# Reviewing a minibinder against a SnoaL-like protein

This site asks a binder to cover leucines and aromatic rings that lie among acidic side chains and glycine-rich backbone. Burying the former is generally favorable, while burying the latter carries a cost unless new hydrogen bonds replace those to water. The target is a SnoaL-like domain-containing protein from a Gammaproteobacteria bacterium, and the binder has 68 residues. All structures and binding outcomes here are computed predictions, not measured results.

Target sequence: MSKNIRQLAERFYELVNSGGELSEVLSDDFIFGIMPGFPYGGDQNGLPASLEFFDKLGNHFDFWEANPQKYIEVDGENIIVQALYRTKATKSGQDVEVETIHLWTAKDGKLNTYKHYCDTALLCSALGHSVPH

Starting binder: GEEEILAKLDRWPQLDPETIQEALDYYRERVRRSGSPEIERLYSVAVRNYEAGNYLFAAIQLRRLAEQ

In silico complex, binder last:
């Protein structure tokens, strides 16, 4: 039984937060769209690039949690997730919690694209007040 | 050895708690002998991530430790 887009998104957050097999829910041509101004921002094409992005975040943050709060289904191919990022900046020890919106698309029974939006100023401030504008 | 452990930590697309535990056991002695605040910090953060079920970040911090 194939998962609908809500189930795919729910499973993604379970897998990413536990280090599970993301290819279970992500298409081969998946694009992990990280917004400009986010640390290491830009599109990450495929899972290896996406894992490299998290590896780079580990240079600055002790952990990274993406905690879904509300799922807003648009249709069978599009879902919006309201989420909270929770992390700790390594150098300052500062705890950071940031509201975020994740936009997912699905294609052929898998998640195909991801884009997110959040307050990048808060994150950059936690990294020593070097805020890209 | 270390090469096998690092290969497991870099294994895409999945990590599991047994892999993280094996790596924590392997690096424990290096951390104890190191005298390095950075190595001690990386190990401590990896342990906290493991205890929280965040195996991806546990693996990330353990790989950073190995690079020291």
């Amino acid at each position: 039984m194939s998962k609908n887009i809500r189930q795919l998104a729910e499973r993604f957050y379970e897998l990413v937060n536990s280090g599970g097999e993301l290819s279970e829910v992500l298409s081969d041509d998946f694009i992990f769209g990280i917004m400009p101004g986010f640390p290491y921002g830009g599109d990450q094409n495929g899972l290896p690039a996406s894992l490299e992005f998290f590896d780079k975040l580990g240079n600055h943050f002790d952990f990274w949690e993406a905690n879904p709060q509300k799922y807003i289904e648009v249709d069978g191919e599009n879902i919006i997730v309201q989420a909270l990022y929770r992390t700790k900046a390594t150098k300052s020890g500062q705890d950071v919690e940031v509201e975020t919106i994740h936009l997912w698309t699905a294609k052929d029974g898998k998640l195909n694209t991801y884009k997110h939006y959040c307050d990048t100023a808060l994150l950059c401030s936690a990294l020593g007040h070097s805020v890209p504008h | 050895g270390e090469e096998e452990i690092l290969a497991k930590l870099d294994r895409w697309p999945q990590l599991d708690p047994e892999t993280i535990q094996e790596a924590l056991d392997y690096y424990r002695e290096r951390v104890r002998r190191s005298g390095s605040p950075e190595i001690e910090r990386l190990y401590s953060v990896a342990v906290r991530n493991y205890e929280a079920g965040n195996y991806l970040f546990a693996a990330i911090q353990l790989r950073r430790l190995a690079e020291q």

Initially, the binder's loop around W12 meets target E21 and L51, helix 3 meets target D62, and helix 4 lies along target F54 to W64. Each candidate adds one mutation to the template, the best binder so far.

## 1. N to M at position 54

The binder's loop residue N54 only grazes target N17, F63 and W64. The methionine variant probably binds worse, according to the model. M54 rests against target F63, W64 and E65, but the added contact brings no benefit, perhaps because this loop prefers a small polar residue. N54 stays.

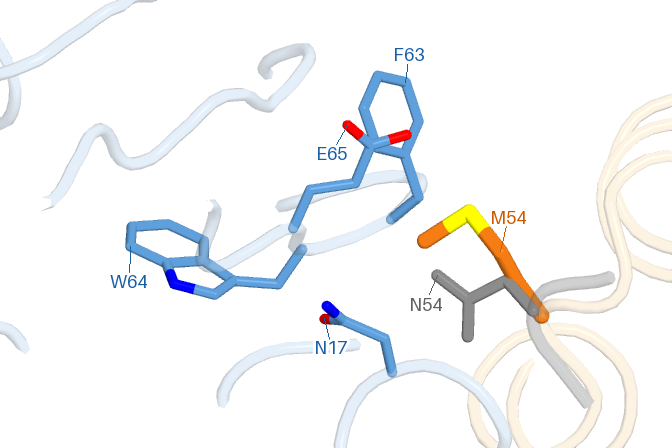
N to M at position 54, with the old side chain gray, the new one orange, and target N17, F63, W64 and E65 blue. Throughout, dashed lines are the polar contacts of just the one model drawn; the discussion ignores those that don't recur across predictions.

## 2. W to Y at position 12

The binder's W12, also in a loop, lies against target L51. Calculations indicate that tyrosine favors complex formation. Y12 keeps that contact and also reaches target E21 and L47, suggesting that the smaller ring fits this partly polar surface better. This candidate becomes the template.

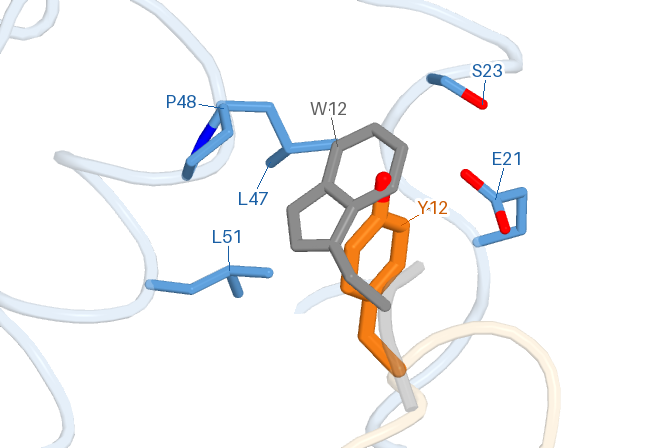
W to Y at position 12, with target E21, L47 and L51.

## 3. I to Q at position 60

On binder helix 4, I60 contacts target F54 and D55. Carrying glutamine, the binder is predicted to bind far worse than the template. No reliable pose emerges, so the cause is uncertain, though a longer, flexible polar side chain may fit poorly here. I60 stays.

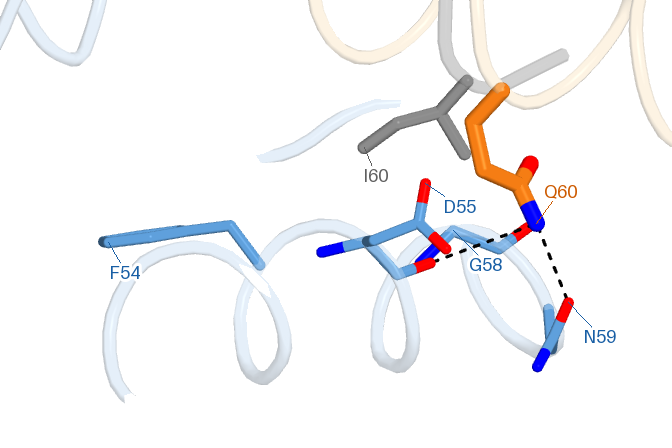
I to Q at position 60, with target F54, D55, G58 and N59.

## 4. N to I at position 49

N49, on binder helix 3, hydrogen-bonds to the backbone of target D62. Set against the template, the isoleucine variant is a much weaker binder in the prediction, and is dropped. Its placement is uncertain, but isoleucine's side chain cannot form that bond, a plausible reason for the loss.

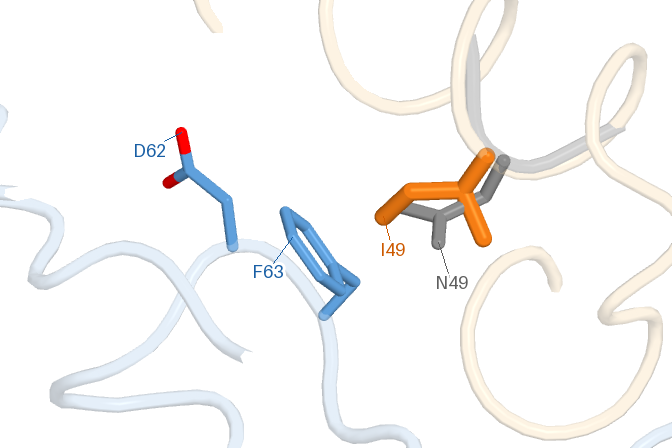
N to I at position 49, laid onto the template's pose, with target D62 and F63.

## 5. P to L at position 13

The binder's loop residue P13 sits against target E21. The modeled complex suggests that leucine leaves binding essentially unchanged. L13 touches the same glutamate, so the extra hydrophobic bulk apparently finds nothing useful to cover. The template keeps proline.

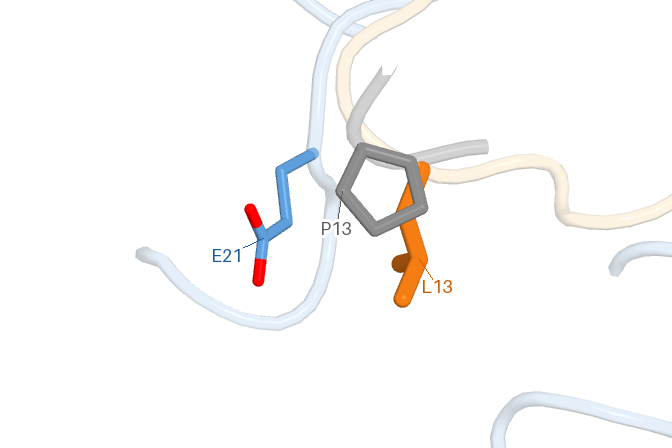
P to L at position 13, with target E21.

## 6. L to F at position 56

L56, on binder helix 4, makes a hydrophobic contact with target F54. For phenylalanine, the model expects binding to fall. The ring touches target G19 and L51 as well as F54, and binder R64 gains a hydrogen bond to target N59. However, binder Q61 loses its bond to the target D62 backbone, so the larger side chain may displace the helix. L56 stays.

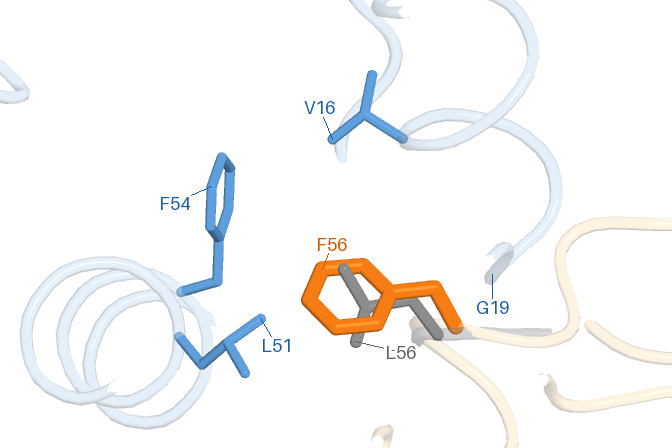
L to F at position 56, with target V16, G19, L51 and F54.

## 7. P to E at position 13

Binder P13, against target E21, has no backbone NH to donate a hydrogen bond. The glutamate variant is predicted to bind about equally well. E13 pairs its backbone with that of target E21, a gain possibly offset by bringing like charges together. The template is unchanged.

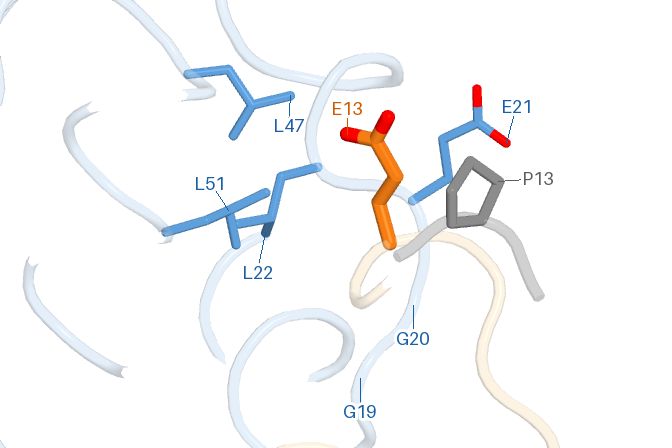
P to E at position 13, with target G19, E21, L47 and L51.

## 8. R to I at position 64

R64, on binder helix 4, lies against target G58 and N59 and hydrogen-bonds to the G58 backbone. Calculations indicate that isoleucine strongly disfavors complex formation. The variant cannot be placed with confidence, but it presumably lacks the reach and hydrogen-bond donors this polar patch needs. R64 stays.

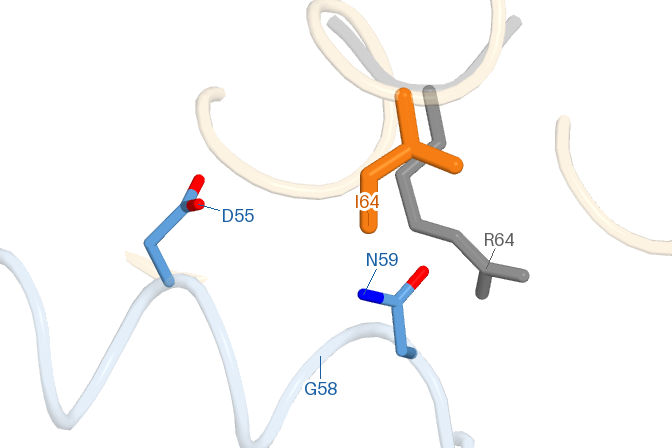
R to I at position 64, with target D55, G58 and N59.

## 9. V to L at position 45

V45, on binder helix 3, touches target D62. Carrying leucine, the binder is expected to bind worse than the template. L45 still touches D62, and binder R64 gains hydrogen bonds to target D55 and N59. Yet binder I60 leaves target F54, and binder Q61 loses its bonds to the target G58 and F61 backbone. The added bulk may shift how helix 4 sits, and V45 is retained.

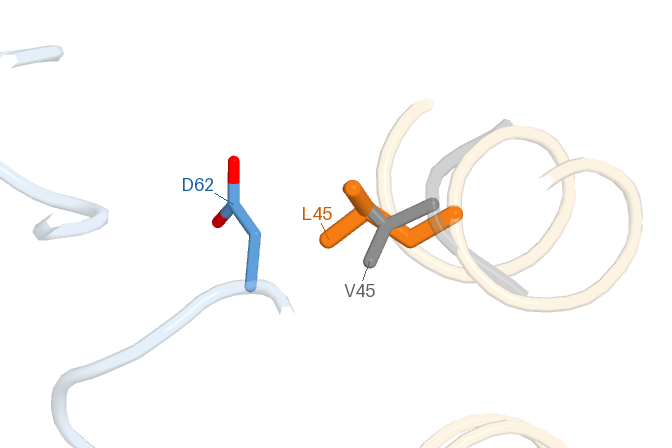
V to L at position 45, with target D62.

## 10. G to Y at position 53

The binder's loop residue G53 makes only glancing contact with target N17 and S18. The tyrosine variant is computed to be a weaker binder than the template. Y53 is just as loosely engaged, so contacts do not explain the result. The loop may need the backbone freedom of glycine, which stays.

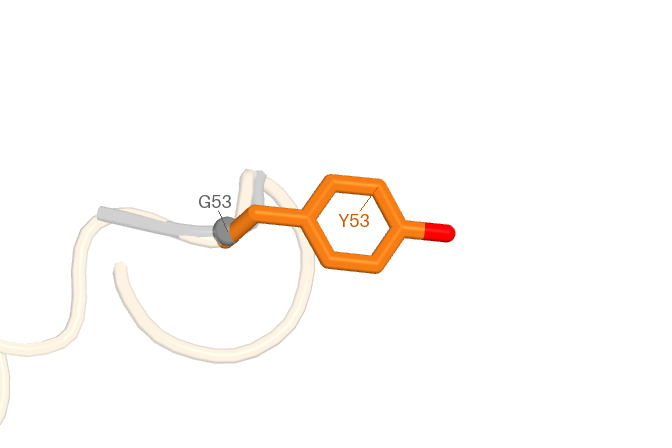
G to Y at position 53, with no target residue close enough to draw.

## 11. I to N at position 60

Binder I60 offers target F54 and D55 a purely nonpolar side chain. The modeled complex suggests that asparagine does not appreciably change binding. N60 touches target G58 and hydrogen-bonds to target D55 and N59. Meanwhile, binder Y55 loses contact with target S18, and binder Q61 loses its bonds to target G58 and F61. Gains and losses seem to cancel, and the template keeps I60.

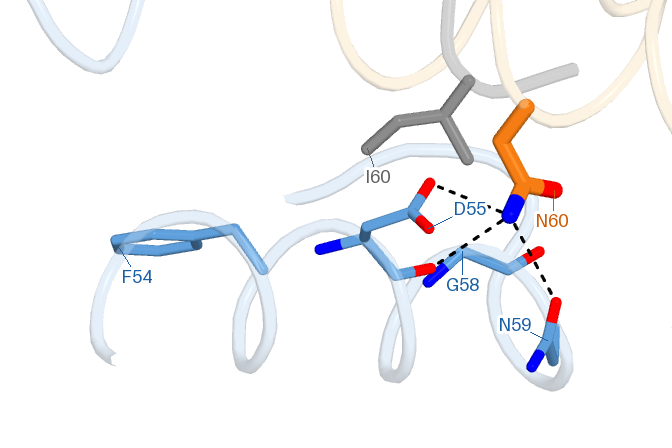
I to N at position 60, with target F54, D55, G58 and N59.

## 12. N to I at position 54

In the current template, binder N54 brushes target N17, F63, W64 and E65. For isoleucine, the model expects binding to fall sharply. I54 settles against target F63 and E65, while binder Q61 loses its bond to target D62 and binder R64 its packing against target G58. A hydrophobic residue branched close to the backbone may distort the loop leading into helix 4. N54 stays.

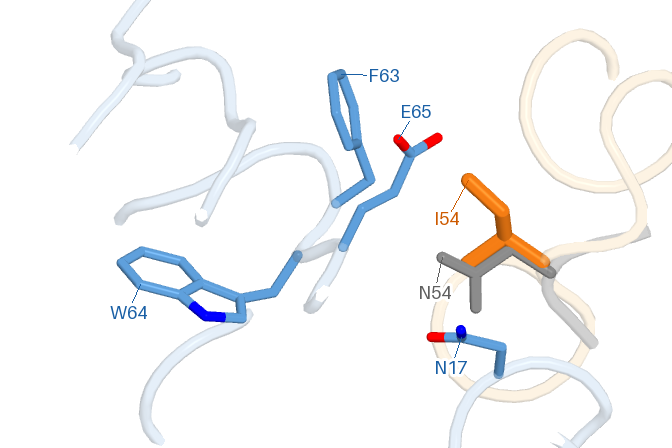
N to I at position 54, with target N17, F63, W64 and E65.

## 13. Q to K at position 61

Q61, on binder helix 4, hydrogen-bonds to the target backbone at G58, F61 and D62. The lysine variant probably binds better, by the model's estimate, and becomes the template. K61 keeps the G58 and F61 bonds and rests against D62, where a positive charge likely suits both the carbonyls and the nearby acid.

Binder R64 also trades target G58 for a salt bridge with target D55 and hydrogen bonds to the D55 backbone and N59. This may contribute, although binder Y55 loses contact with target S18.

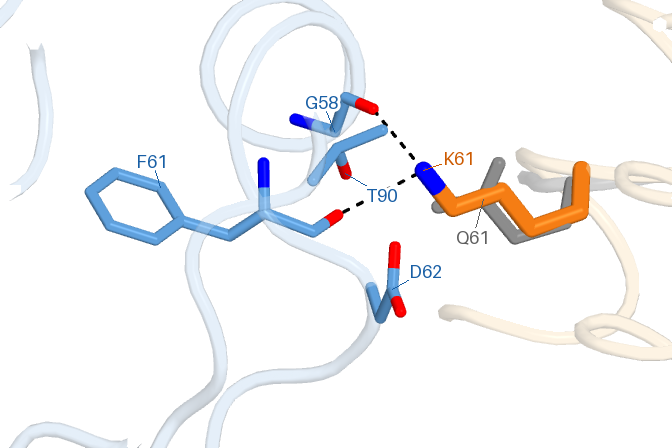
Q to K at position 61, with target G58, F61, D62 and T90.

## 14. I to K at position 60

In the new template, binder I60 rests against target D55. Calculations indicate that lysine heavily disfavors complex formation. K60 forms a salt bridge with D55, hydrogen-bonds to its backbone and to target N59, and touches target G58. However, binder L56 leaves target F54, binder Y12 leaves target L22, and binder R64 loses its bond to the D55 backbone. As with glutamine, a long polar side chain may be hard to accommodate. I60 stays.

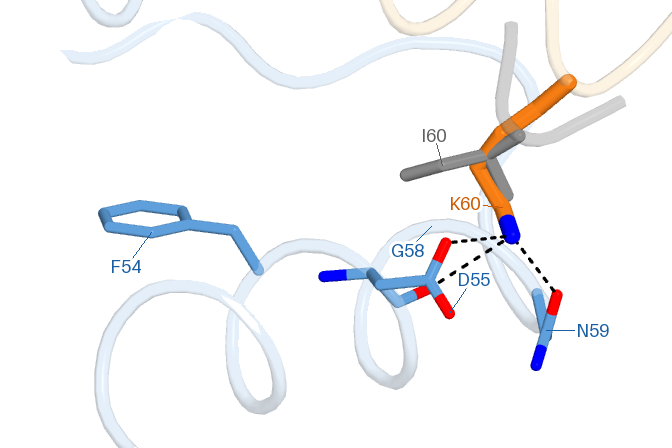
I to K at position 60, with target F54, D55, G58 and N59.

## 15. P to D at position 13

Binder P13 still lies against target E21. Carrying aspartate, the binder is predicted to bind far better than the template, and replaces it. D13 pairs backbone to backbone with target E21 and touches target L51. Binder Q14 gains a backbone bond to target G19, while binder Y12 gives up target L22 to touch and hydrogen-bond with target D55.

Removing proline seems insufficient, since leucine and glutamate are neutral, and glutamate makes the same E21 bond. The shorter aspartate may seat the whole loop better, although those earlier candidates also lack K61.

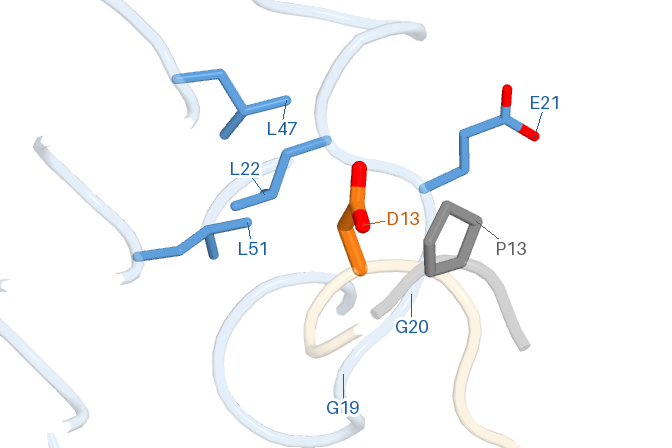
P to D at position 13, with target G19, E21, L22 and L51.

## 16. Y to K at position 55

Y55, at the start of binder helix 4, touches target S18 and shares a backbone hydrogen bond with target N17. For lysine, the model expects binding to fall. K55 directs its hydrogen bonds to S18 instead, and binder Q14 and L15 lose their backbone bonds to target G19. The aromatic ring may help hold that loop in register. Y55 stays.

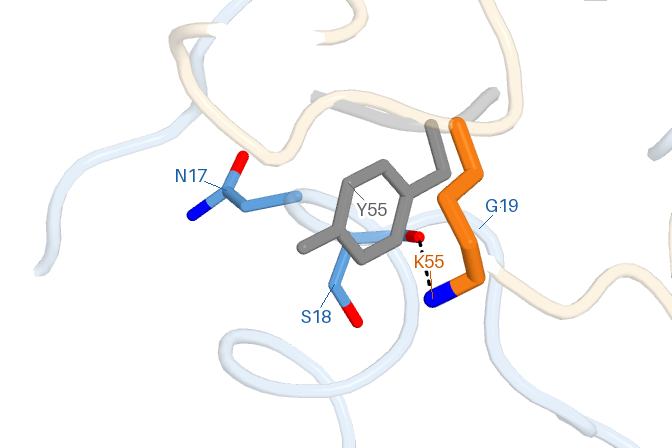
Y to K at position 55, with target N17, S18 and G19.

## What this target wants from a binder

The best design is candidate 15, which carries Y12, D13 and K61. It is predicted to bind far better than the starting binder, with a confidently modeled interface.

Final binder: GEEEILAKLDRYDQLDPETIQEALDYYRERVRRSGSPEIERLYSVAVRNYEAGNYLFAAIKLRRLAEQ

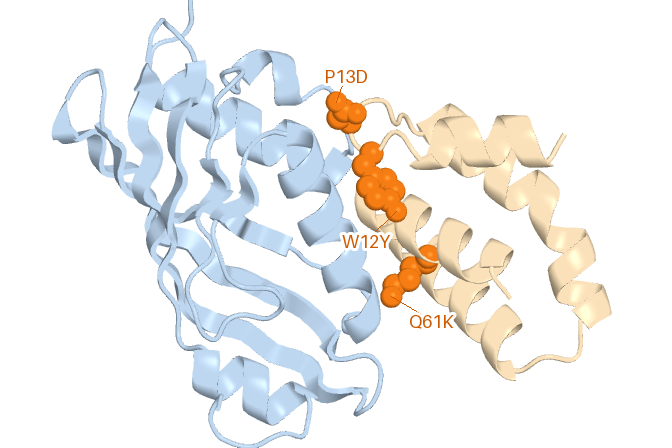
The final complex, with the target pale blue, the binder pale orange, and side chains that differ from the start as orange spheres.

The predictions favor a binder that satisfies the target's backbone. In the binder's loop, tyrosine suits position 12 and aspartate position 13, with residues 13 to 15 pairing along target E21 and G19. On helix 3, compact V45 and hydrogen-bonding N49 are preferred beside target D62.

On helix 4, the predictions favor aromatic Y55, moderately sized L56 against target F54, and long, positive K61 and R64 facing carbonyls and acids. Binder F57 covers target L57, F63 and W64, while binder R41 and R63 form salt bridges with target D62 and D55, respectively, though no candidate tests these positions.

The predictions argue against long polar residues at binder position 60, where isoleucine or asparagine serves, against hydrophobic replacements at 49, 54 and 64, and against added bulk at 45, 53 and 56. A new contact, even a salt bridge, needs weighing against what it displaces elsewhere.